# Lab notebook: a nanobody against a DUF3644 domain-containing protein

The target is a DUF3644 domain-containing protein from Actinomycetes, possibly just one domain of it. DUF marks a domain family of unknown function.

Target sequence: MPRESYNVRILRSKAIASLRTGVAAFNGLDDDARTTTVLLHLQHAFEMLLKAILEAKKDAGVFDKRTQKSISLERAINRCQQIGAVKLTDEEAGVIRHLDAMRDAEQHWHLVVDEGLLYHNARTAVTLFDDLLQRVFSENLSDHIPK

The site is mostly helical. One stretch, from the target's Arg97 to Trp109, offers a mixed face: greasy at Ala101, Met102, Ala105 and Trp109, charged at Arg97, Asp100, Arg103 and Asp104. Beside it lie an aliphatic patch (Leu111, Val113, Leu117) and a polar edge around Glu74 and Arg75.

The binder is a nanobody of 126 residues, numbered sequentially along the chain.

Starting binder sequence: EVQLLESGGGLVQAGDSLRLSCAASGRFFSNLIMGWFRQAPGKEREFVAAIIWISGIAYYADSVKGRFTISRDNAKNTVYLQMNSLKPEDTAIYYCAALVIYDDDDDGRRRKKEYWGQGTQVTVSS

A model of the two together, with the target as the first chain:
Amino acid sequence: MPRESYNVRILRSKAIASLRTGVAAFNGLDDDARTTTVLLHLQHAFEMLLKAILEAKKDAGVFDKRTQKSISLERAINRCQQIGAVKLTDEEAGVIRHLDAMRDAEQHWHLVVDEGLLYHNARTAVTLFDDLLQRVFSENLSDHIPK
Amino acid sequence: EVQLLESGGGLVQAGDSLRLSCAASGRFFSNLIMGWFRQAPGKEREFVAAIIWISGIAYYADSVKGRFTISRDNAKNTVYLQMNSLKPEDTAIYYCAALVIYDDDDDGRRRKKEYWGQGTQVTVSS
């Protein structure tokens, strides 16, 4: 395995931790905030993962060192589509953007997301997350997530 | 910079159907969500239906499920609300709304912008 920076390891660890939290919330018995928790943590997982990918590929825009602000999810998606070594496709970007839009609709318009719809999108998101982990970091999500 | 133009309101009888349209002009954004809200006299504005533009997935208030259908036409940047089996309690001003979430090019901050139409009256007589 190539050596990776501390920042890449931390961002990837945060991404996996957030994914685990989202999956656990989805499978848990607590219904009070299940949809909110799943959407929040899955979206955050992708934000951290894409930042880890950009840092691993030495993209200069991941963190603004002067302001201490990191790149937004939308900008991270766009940059990952433009880096040939990552090859984030239009379809894959669409999965992430849809998840982000579901979270925004629930947050800003207080829409109730259907359980079946949440199920489908969460499974699709987890599959993509695993694909990106393997594609960029040669890791399998199964090594980090309870079955 | 998004402008919303509603049309299709009117006076109908209970049991009738009516189709509302909302044309959006301006720049289309990847995180565009469009929807319909309504406000009856003396009541708070309430959610009716919404559609996530990129996927076409729709959401409905419980009071309209099975009777109303939201849809989109990508070529015309237009959303529709098909209202079937109308009831007197559906009487309200119907507002088209758009929620646009984007990153500010200058500072990268995530920003939310809501756009609202002027409303169109729907009146359902018994």

At the start, CDR1 and CDR2 cover much of the greasy surface, while CDR3 adds Leu99 against the target's His108 and Trp109, and Arg110 in salt bridges with its Asp100 and Asp104. All structures and binding outcomes here come from a structure prediction model; none is measured. Each design is compared with the running best, which at first is the starting binder.

## Asp105Trp/Arg109Glu

As a result of Asp105Trp/Arg109Glu, predicted affinity toward the target is neither gained nor lost, and the running best stays. Both positions are in CDR3. Asp105 makes a salt bridge with the target's Arg75; Trp105 instead spreads over Gly61, Phe63, Asp64, Ser70, Ile71 and Arg75. Arg109 sits near the target's Lys69, a like charge, and Glu109 finds no steady partner. Perhaps the broad aromatic contact makes up for the lost salt bridge, but the pair is not separated.

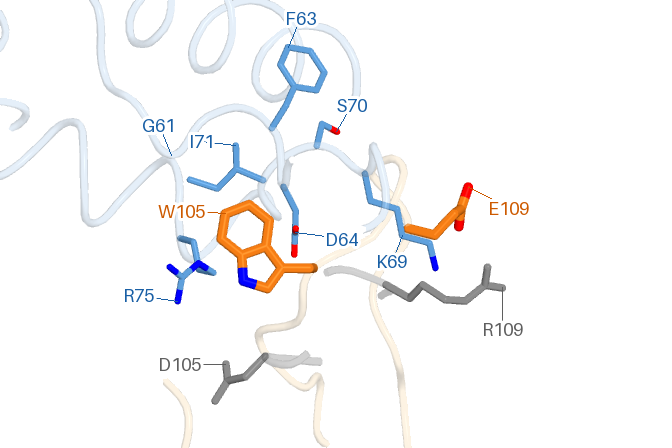
Close-up of Asp105Trp/Arg109Glu, with the old side chains in gray, the new ones in orange and the target's Gly61, Phe63, Asp64, Lys69, Ser70, Ile71 and Arg75 in blue, the old binder laid onto the new pose. Throughout, dashed lines are the polar contacts of just the one model drawn; only those that persist from model to model count as bonds in the text.

## Ile52Leu/Tyr59Lys/Lys112Gly

Ile52Leu/Tyr59Lys/Lys112Gly vs. the running best (predicted binding): advantage to the running best. In CDR2, Ile52 packs against the target's His98, Ala101 and Met102, and Tyr59 against its Leu111, Val113 and Leu117. In CDR3, Lys112 rests on the target's His108. The model does not place the new side chains reliably, so their contacts cannot be read. Lys59 would bring a charge to an aliphatic patch, a plausible cost, but three swaps share this result.

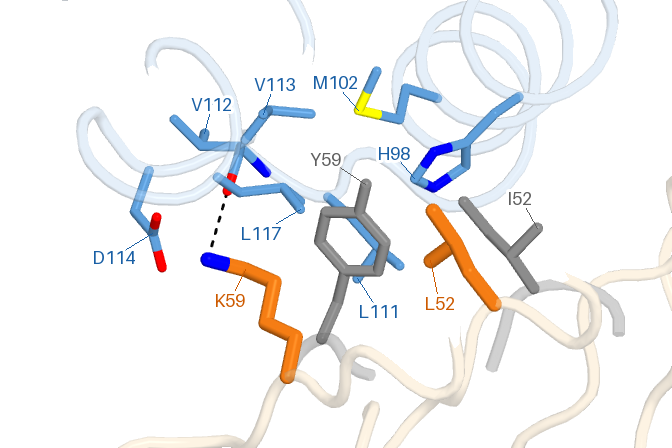
Close-up of Ile52Leu and Tyr59Lys, with the target's His98, Met102, Leu111, Val112, Val113, Asp114 and Leu117.

## Ile33Val

Under Ile33Val, predicted binding to the target is better, and the swap is carried forward. Position 33 is in CDR1, where Ile33 packs on the target's Ala105 and Trp109. Val33 keeps both and adds Ala101. Nearby, the binder's Tyr59 gains contact with Met102 and its Leu99 with Ala105. The likely reason is size: a slightly smaller greasy side chain may let the surfaces settle closer together.

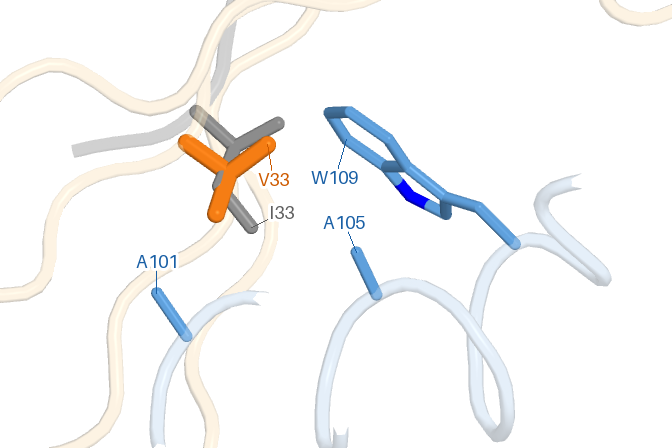
Close-up of Ile33Val, with the target's Ala101, Ala105 and Trp109.

## Ile52Leu

Note re Ile52Leu: it weakens predicted affinity for the target, and by a large margin. The running best keeps Ile52. Here the CDR2 swap is tested alone, and Leu52 still packs on the target's His98, Ala101 and Met102. Elsewhere, the binder's Ser30 loses its hydrogen bond to Glu74 and Ile54 its packing on Arg97, while Asp103 gains a hydrogen bond to the backbone of Arg75 and Lys112 one to His108. The two side chains are equally greasy and differ only in where they branch, so shape is the likelier issue. The contacts alone do not account for so large a drop.

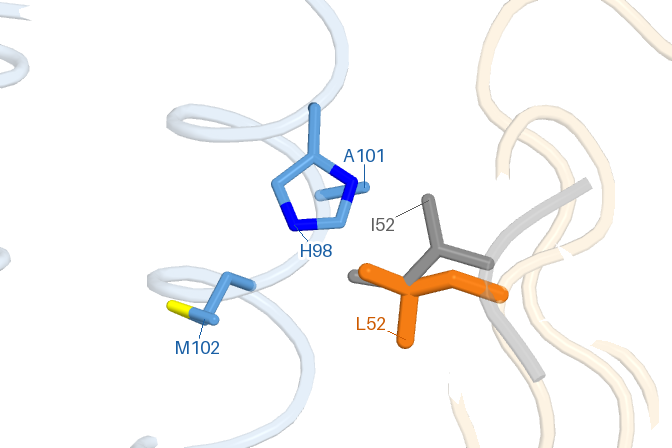
Close-up of Ile52Leu, with the target's His98, Ala101 and Met102.

## Ser30Arg/Lys112Val

The Ser30Arg/Lys112Val mutation boosts predicted affinity for the target, and both swaps join the running best. In CDR1, Ser30 has a hydrogen bond to the target's Glu74. Arg30 replaces it with a salt bridge and also lies along the target's Arg97, despite the like charge. In CDR3, residue 112 stays at the margin, only grazing the target's Asp104 and His108 before and after. The binder's Phe29 now meets Glu74 and its Leu32 meets Ala101 and Asp104, while Ile101 leaves Asp104. The opposite charges of Arg30 and Glu74 offer a likely reason, but the two swaps are never tested apart.

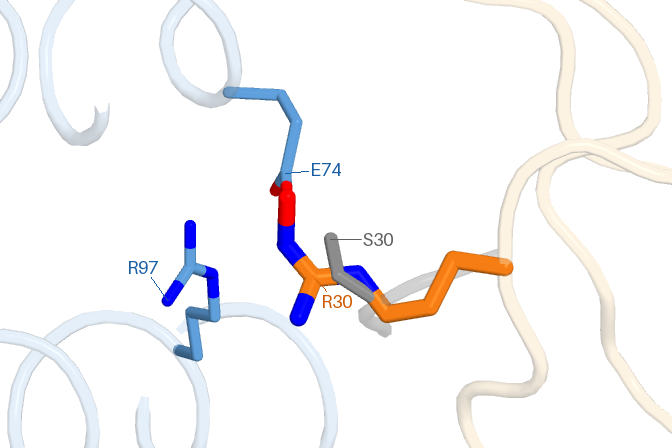
Close-up of Ser30Arg, with the target's Glu74 and Arg97, the old binder laid onto the new pose.

## Ala98Pro

As a result of Ala98Pro, predicted affinity toward the target is lost, heavily, and Ala98 stays. This residue is near the base of CDR3 and has only a slight touch on the target's Trp109, so little direct contact is at stake. The variant has no dependable pose. Proline stiffens the backbone, and a plausible reading is that the loop can no longer take the shape that the rest of CDR3 relies on.

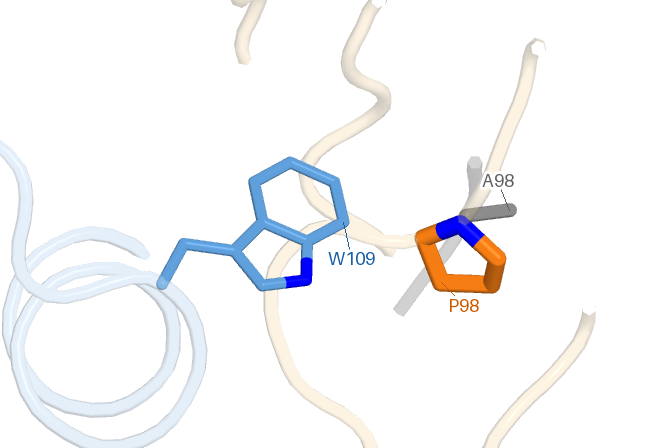
Close-up of Ala98Pro, with the target's Trp109, the variant laid onto the earlier design's pose.

## Gly35Arg/Ile54Leu/Arg110Ala

Gly35Arg/Ile54Leu/Arg110Ala vs. the running best (predicted binding): a large advantage to the running best. Gly35, in CDR1, lies close to the target's Trp109 with barely any contact. Ile54, in CDR2, packs on Arg97 and His98. Arg110, in CDR3, bridges to the target's Asp100 and Asp104, with Arg103 close by. No trustworthy pose shows what replaces these contacts. Ala110 cannot form either salt bridge, and Arg35 puts a long charged chain where there was none; either could hurt, and the blame cannot be divided.

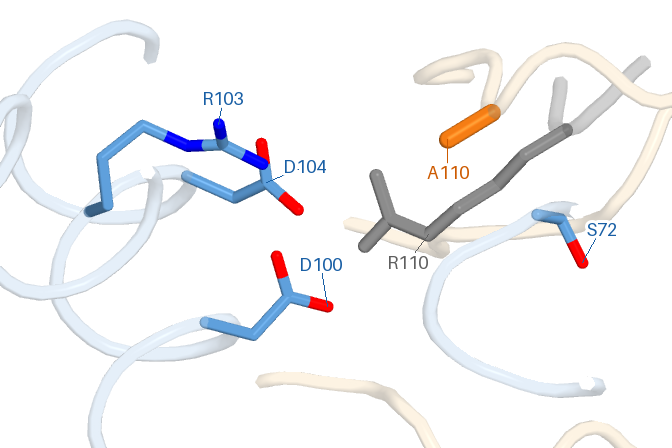
Close-up of Arg110Ala, with the target's Ser72, Asp100, Arg103 and Asp104, the variant laid onto the earlier design's pose.

## Asp106Asn

Under Asp106Asn, predicted binding to the target is more or less unaffected, and the running best is unchanged. In CDR3, Asp106 makes a salt bridge with the target's Arg75. Asn106 has no charge to offer, and only skims a polar neighborhood that includes Asp64, Lys69, Ser70 and Arg75. The tie suggests that this salt bridge contributes little overall, perhaps because it lies at a polar edge.

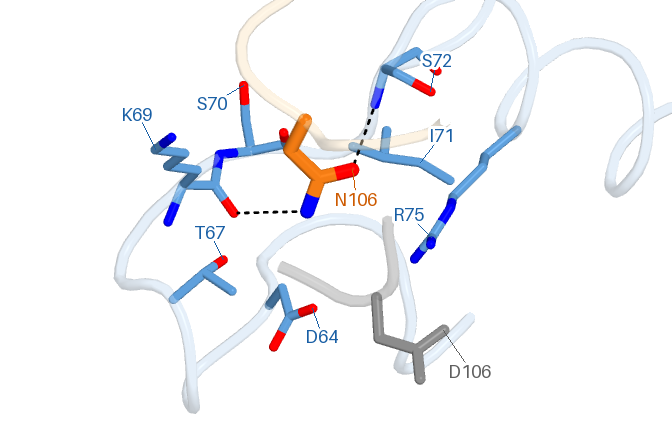
Close-up of Asp106Asn, with the target's Asp64, Thr67, Lys69, Ser70, Ile71, Ser72 and Arg75, the old binder laid onto the new pose.

## Ile54Val/Asp103Glu/Asp107Thr

Note re Ile54Val/Asp103Glu/Asp107Thr: it improves predicted affinity for the target, and all three swaps are carried forward. In CDR2, Val54 packs on the target's Arg97 and His98 just as Ile54 does. In CDR3, neither Asp103 nor Glu103 holds a steady contact, and Thr107 keeps Asp107's packing on the target's Thr67. With the listed contacts unchanged, the gain has no visible source, and it belongs to the trio rather than to any one member.

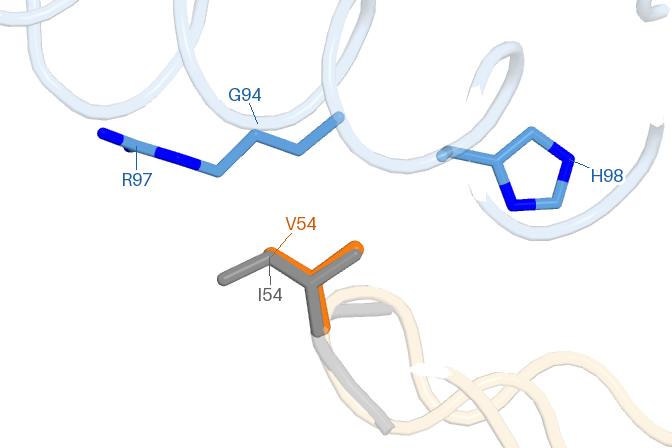
Close-up of Ile54Val, with the target's Gly94, Arg97 and His98.

## Val54Leu/Leu99Trp/Arg110Asp

The Val54Leu/Leu99Trp/Arg110Asp mutation compromises predicted affinity for the target, severely, so the running best stands. Before the change, Val54 covers the target's Arg97 and His98, Leu99 nests against Ala105, His108 and Trp109, and Arg110 bridges to Asp100 and Asp104. Afterward the model offers no reliable pose. Asp110 would set a negative charge beside two more, a likely source of repulsion, though the bulkier Trp99 and the altered residue 54 may contribute too.

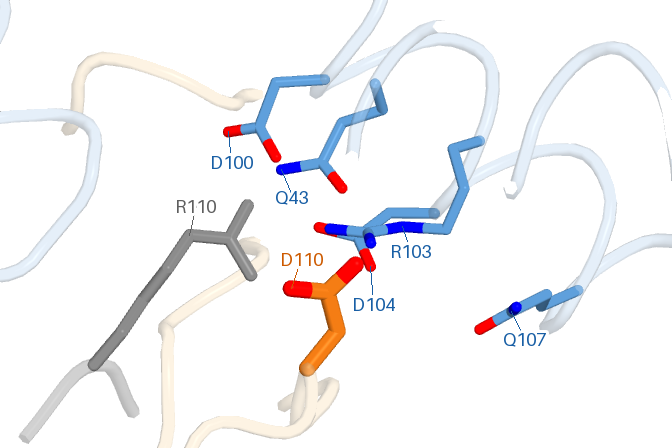
Close-up of Arg110Asp, with the target's Gln43, Asp100, Arg103, Asp104 and Gln107, the variant laid onto the earlier design's pose.

## Leu99Lys

As a result of Leu99Lys, predicted affinity toward the target is lost, and Leu99 remains. This single CDR3 swap trades packing on the target's Ala105 for packing on Asp104 plus a salt bridge with it; His108 and Trp109 are still covered. The binder's Glu103 also gains a salt bridge with Arg75, while Lys65 loses its own with Asp114 and the binder's Asp104 loses a hydrogen bond to Ser72. New salt bridges do not rescue the design, probably because a charged chain suits this partly greasy spot less well than leucine.

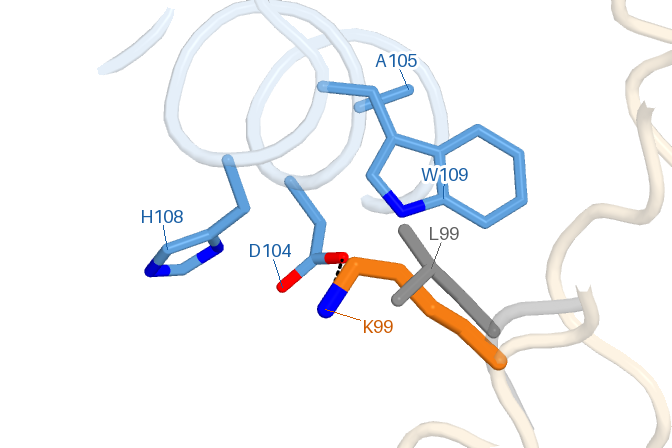
Close-up of Leu99Lys, with the target's Asp104, Ala105, His108 and Trp109.

## Phe29Arg

Phe29Arg vs. the running best (predicted binding): advantage to the running best. In CDR1, Phe29 packs on the target's Glu74. Arg29 makes only passing contact with Glu74 and Asn78, and no salt bridge forms despite the opposite charges. Three polar links elsewhere also vanish: the binder's Lys65 to Asp114, Asp104 to Ser72 and Asp106 to Arg75. Since Arg30 already pairs with Glu74, a second arginine may have little to add, while the aromatic packing is lost.

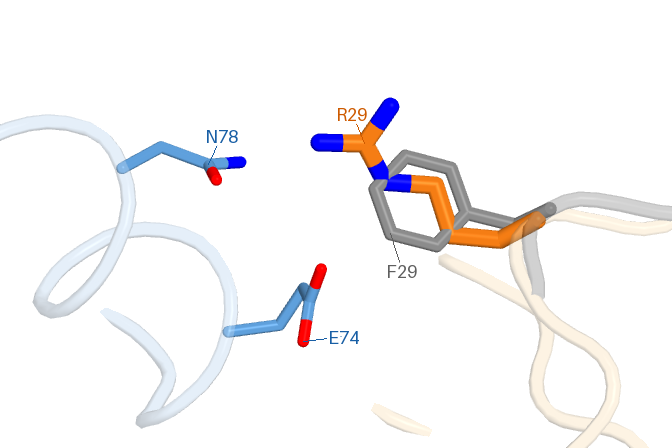
Close-up of Phe29Arg, with the target's Glu74 and Asn78.

## Gly35Asp

Under Gly35Asp, predicted binding to the target is far worse, and Gly35 stays. The residue is in CDR1, with the target's Trp109 just within reach. The new side chain has no confidently modelled position. Glycine has no side chain at all, so the likely trouble is adding both bulk and charge at a tight spot beside a large aromatic ring.

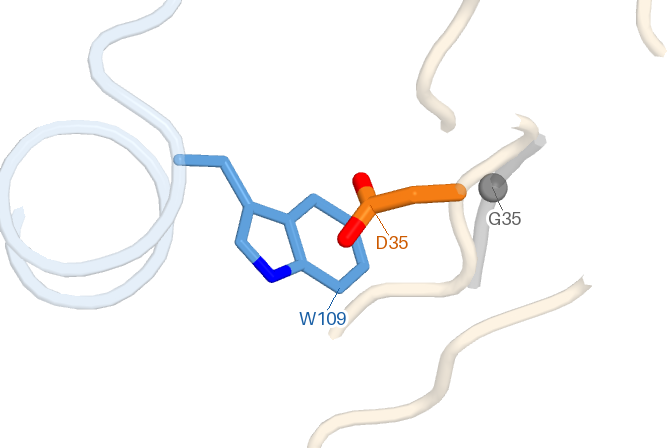
Close-up of Gly35Asp, with the target's Trp109, the variant laid onto the earlier design's pose.

## Tyr59Ile

Note re Tyr59Ile: it improves predicted affinity for the target, and the swap enters the running best. In CDR2, Tyr59 packs on the target's Met102, Leu111, Val113 and Leu117. Ile59 keeps all but Val113, and the binder's Thr107 loses its packing on Thr67. The gain therefore comes with fewer contacts, not more. A plausible reason is that a purely aliphatic side chain suits this greasy patch better than one carrying a polar hydroxyl.

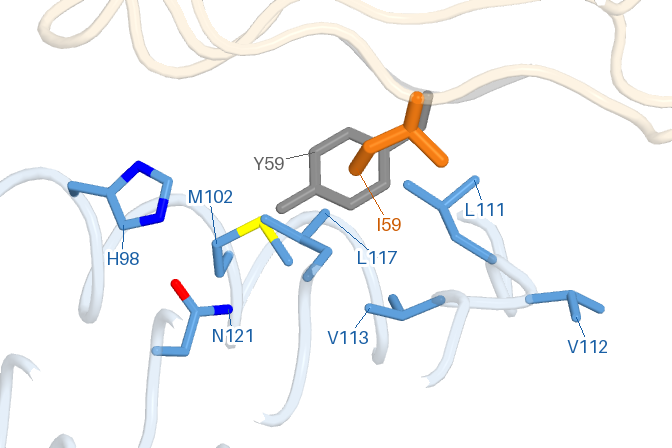
Close-up of Tyr59Ile, with the target's His98, Met102, Leu111, Val112, Val113, Leu117 and Asn121.

## Ser55Phe/Leu99Ile/Arg110Lys

The Ser55Phe/Leu99Ile/Arg110Lys mutation compromises predicted affinity for the target, and the running best is kept. In CDR2, Ser55 both packs on and hydrogen-bonds to the target's His98; Phe55 gives up the hydrogen bond and packs on Gly94, Val95 and His98. In CDR3, Ile99 touches the same residues as Leu99, and Lys110 keeps both salt bridges. Nearby, Val54 shifts from Arg97 to Gly94, Ile59 leaves Met102, and Lys65 loses its salt bridge with Asp114. The bulk of Phe55 may disturb its neighbors, but the three swaps are not separated.

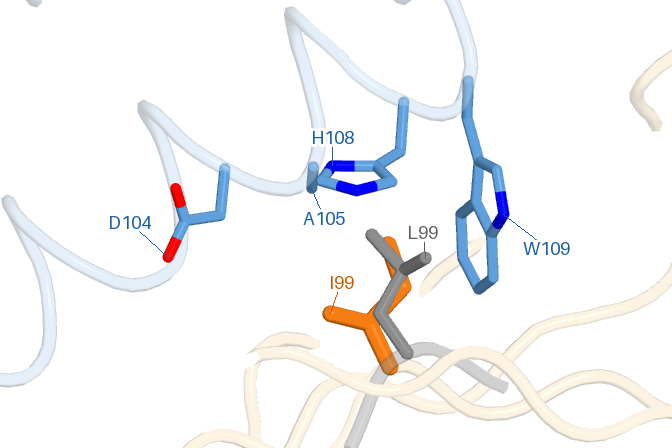
Close-up of Leu99Ile, with the target's Asp104, Ala105, His108 and Trp109.

## Leu99Tyr

As a result of Leu99Tyr, predicted affinity toward the target is lost by a wide margin, and Leu99 is retained. Tyr99 packs on the target's Asp104, His108 and Trp109 and gains a hydrogen bond to His108, but leaves Ala105. The binder's Phe29 also loses Glu74, its Asp104 loses Ser72, and its Asp106 loses Arg75, while Glu103 picks up a salt bridge with Arg75. The larger, more polar ring probably fits less well than compact leucine, and one new hydrogen bond does not compensate.

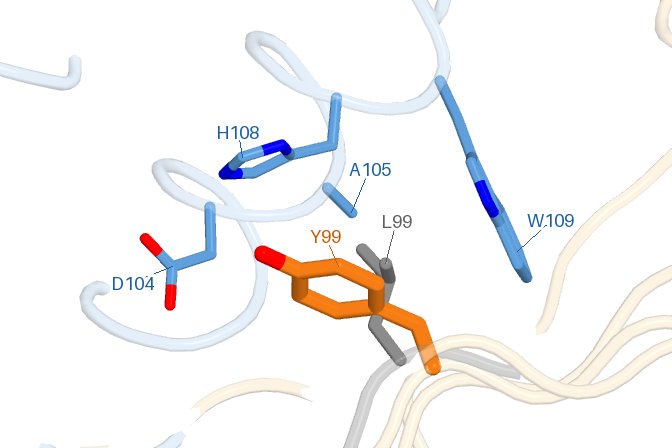
Close-up of Leu99Tyr, with the target's Asp104, Ala105, His108 and Trp109.

## The overall best

The best design overall is the one reached with Tyr59Ile. It differs from the start by Ser30Arg, Ile33Val, Ile54Val, Tyr59Ile, Asp103Glu, Asp107Thr and Lys112Val, and its predicted binding is far better than the starting binder's.

Final binder sequence: EVQLLESGGGLVQAGDSLRLSCAASGRFFRNLVMGWFRQAPGKEREFVAAIIWVSGIAIYADSVKGRFTISRDNAKNTVYLQMNSLKPEDTAIYYCAALVIYEDDDTGRRRVKEYWGQGTQVTVSS

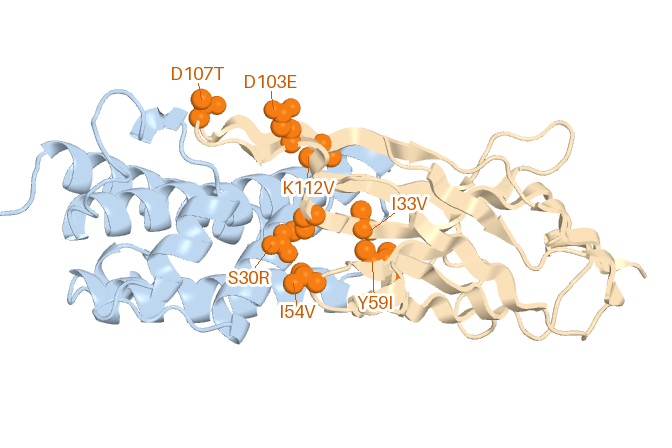
The whole final complex, with the target in pale blue, the binder in pale orange and the side chains that differ from the start as orange spheres.

## What this target wants from a binder

The predictions favor a compact, greasy center with charges placed around it. Position 33 does well with valine against the target's Ala105 and Trp109. Position 52 wants isoleucine, since even leucine costs a great deal. Position 59 favors an aliphatic side chain over tyrosine against Met102, Leu111 and Leu117. Position 99 wants leucine: lysine and tyrosine each lose alone, despite new polar contacts, while tryptophan and isoleucine appear only in losing combinations.

Around that center, Arg30 facing the target's Glu74 is favored, though it arrives together with Val112. Phe29 is worth keeping beside it. Arg110, between Asp100 and Asp104, looks important, but every test there is bundled with other swaps, so its share is unproven. Valine at 54 comes in with a winning trio, and leucine there appears only in losing sets. At the polar edge near Arg75, positions 105 and 106 seem tolerant, the first judged only from a paired swap.

The predictions advise against adding a side chain at Gly35 or proline at position 98. They also warn against judging a swap by its contact count: Tyr59Ile gains while touching less, and Leu99Lys loses while adding a salt bridge.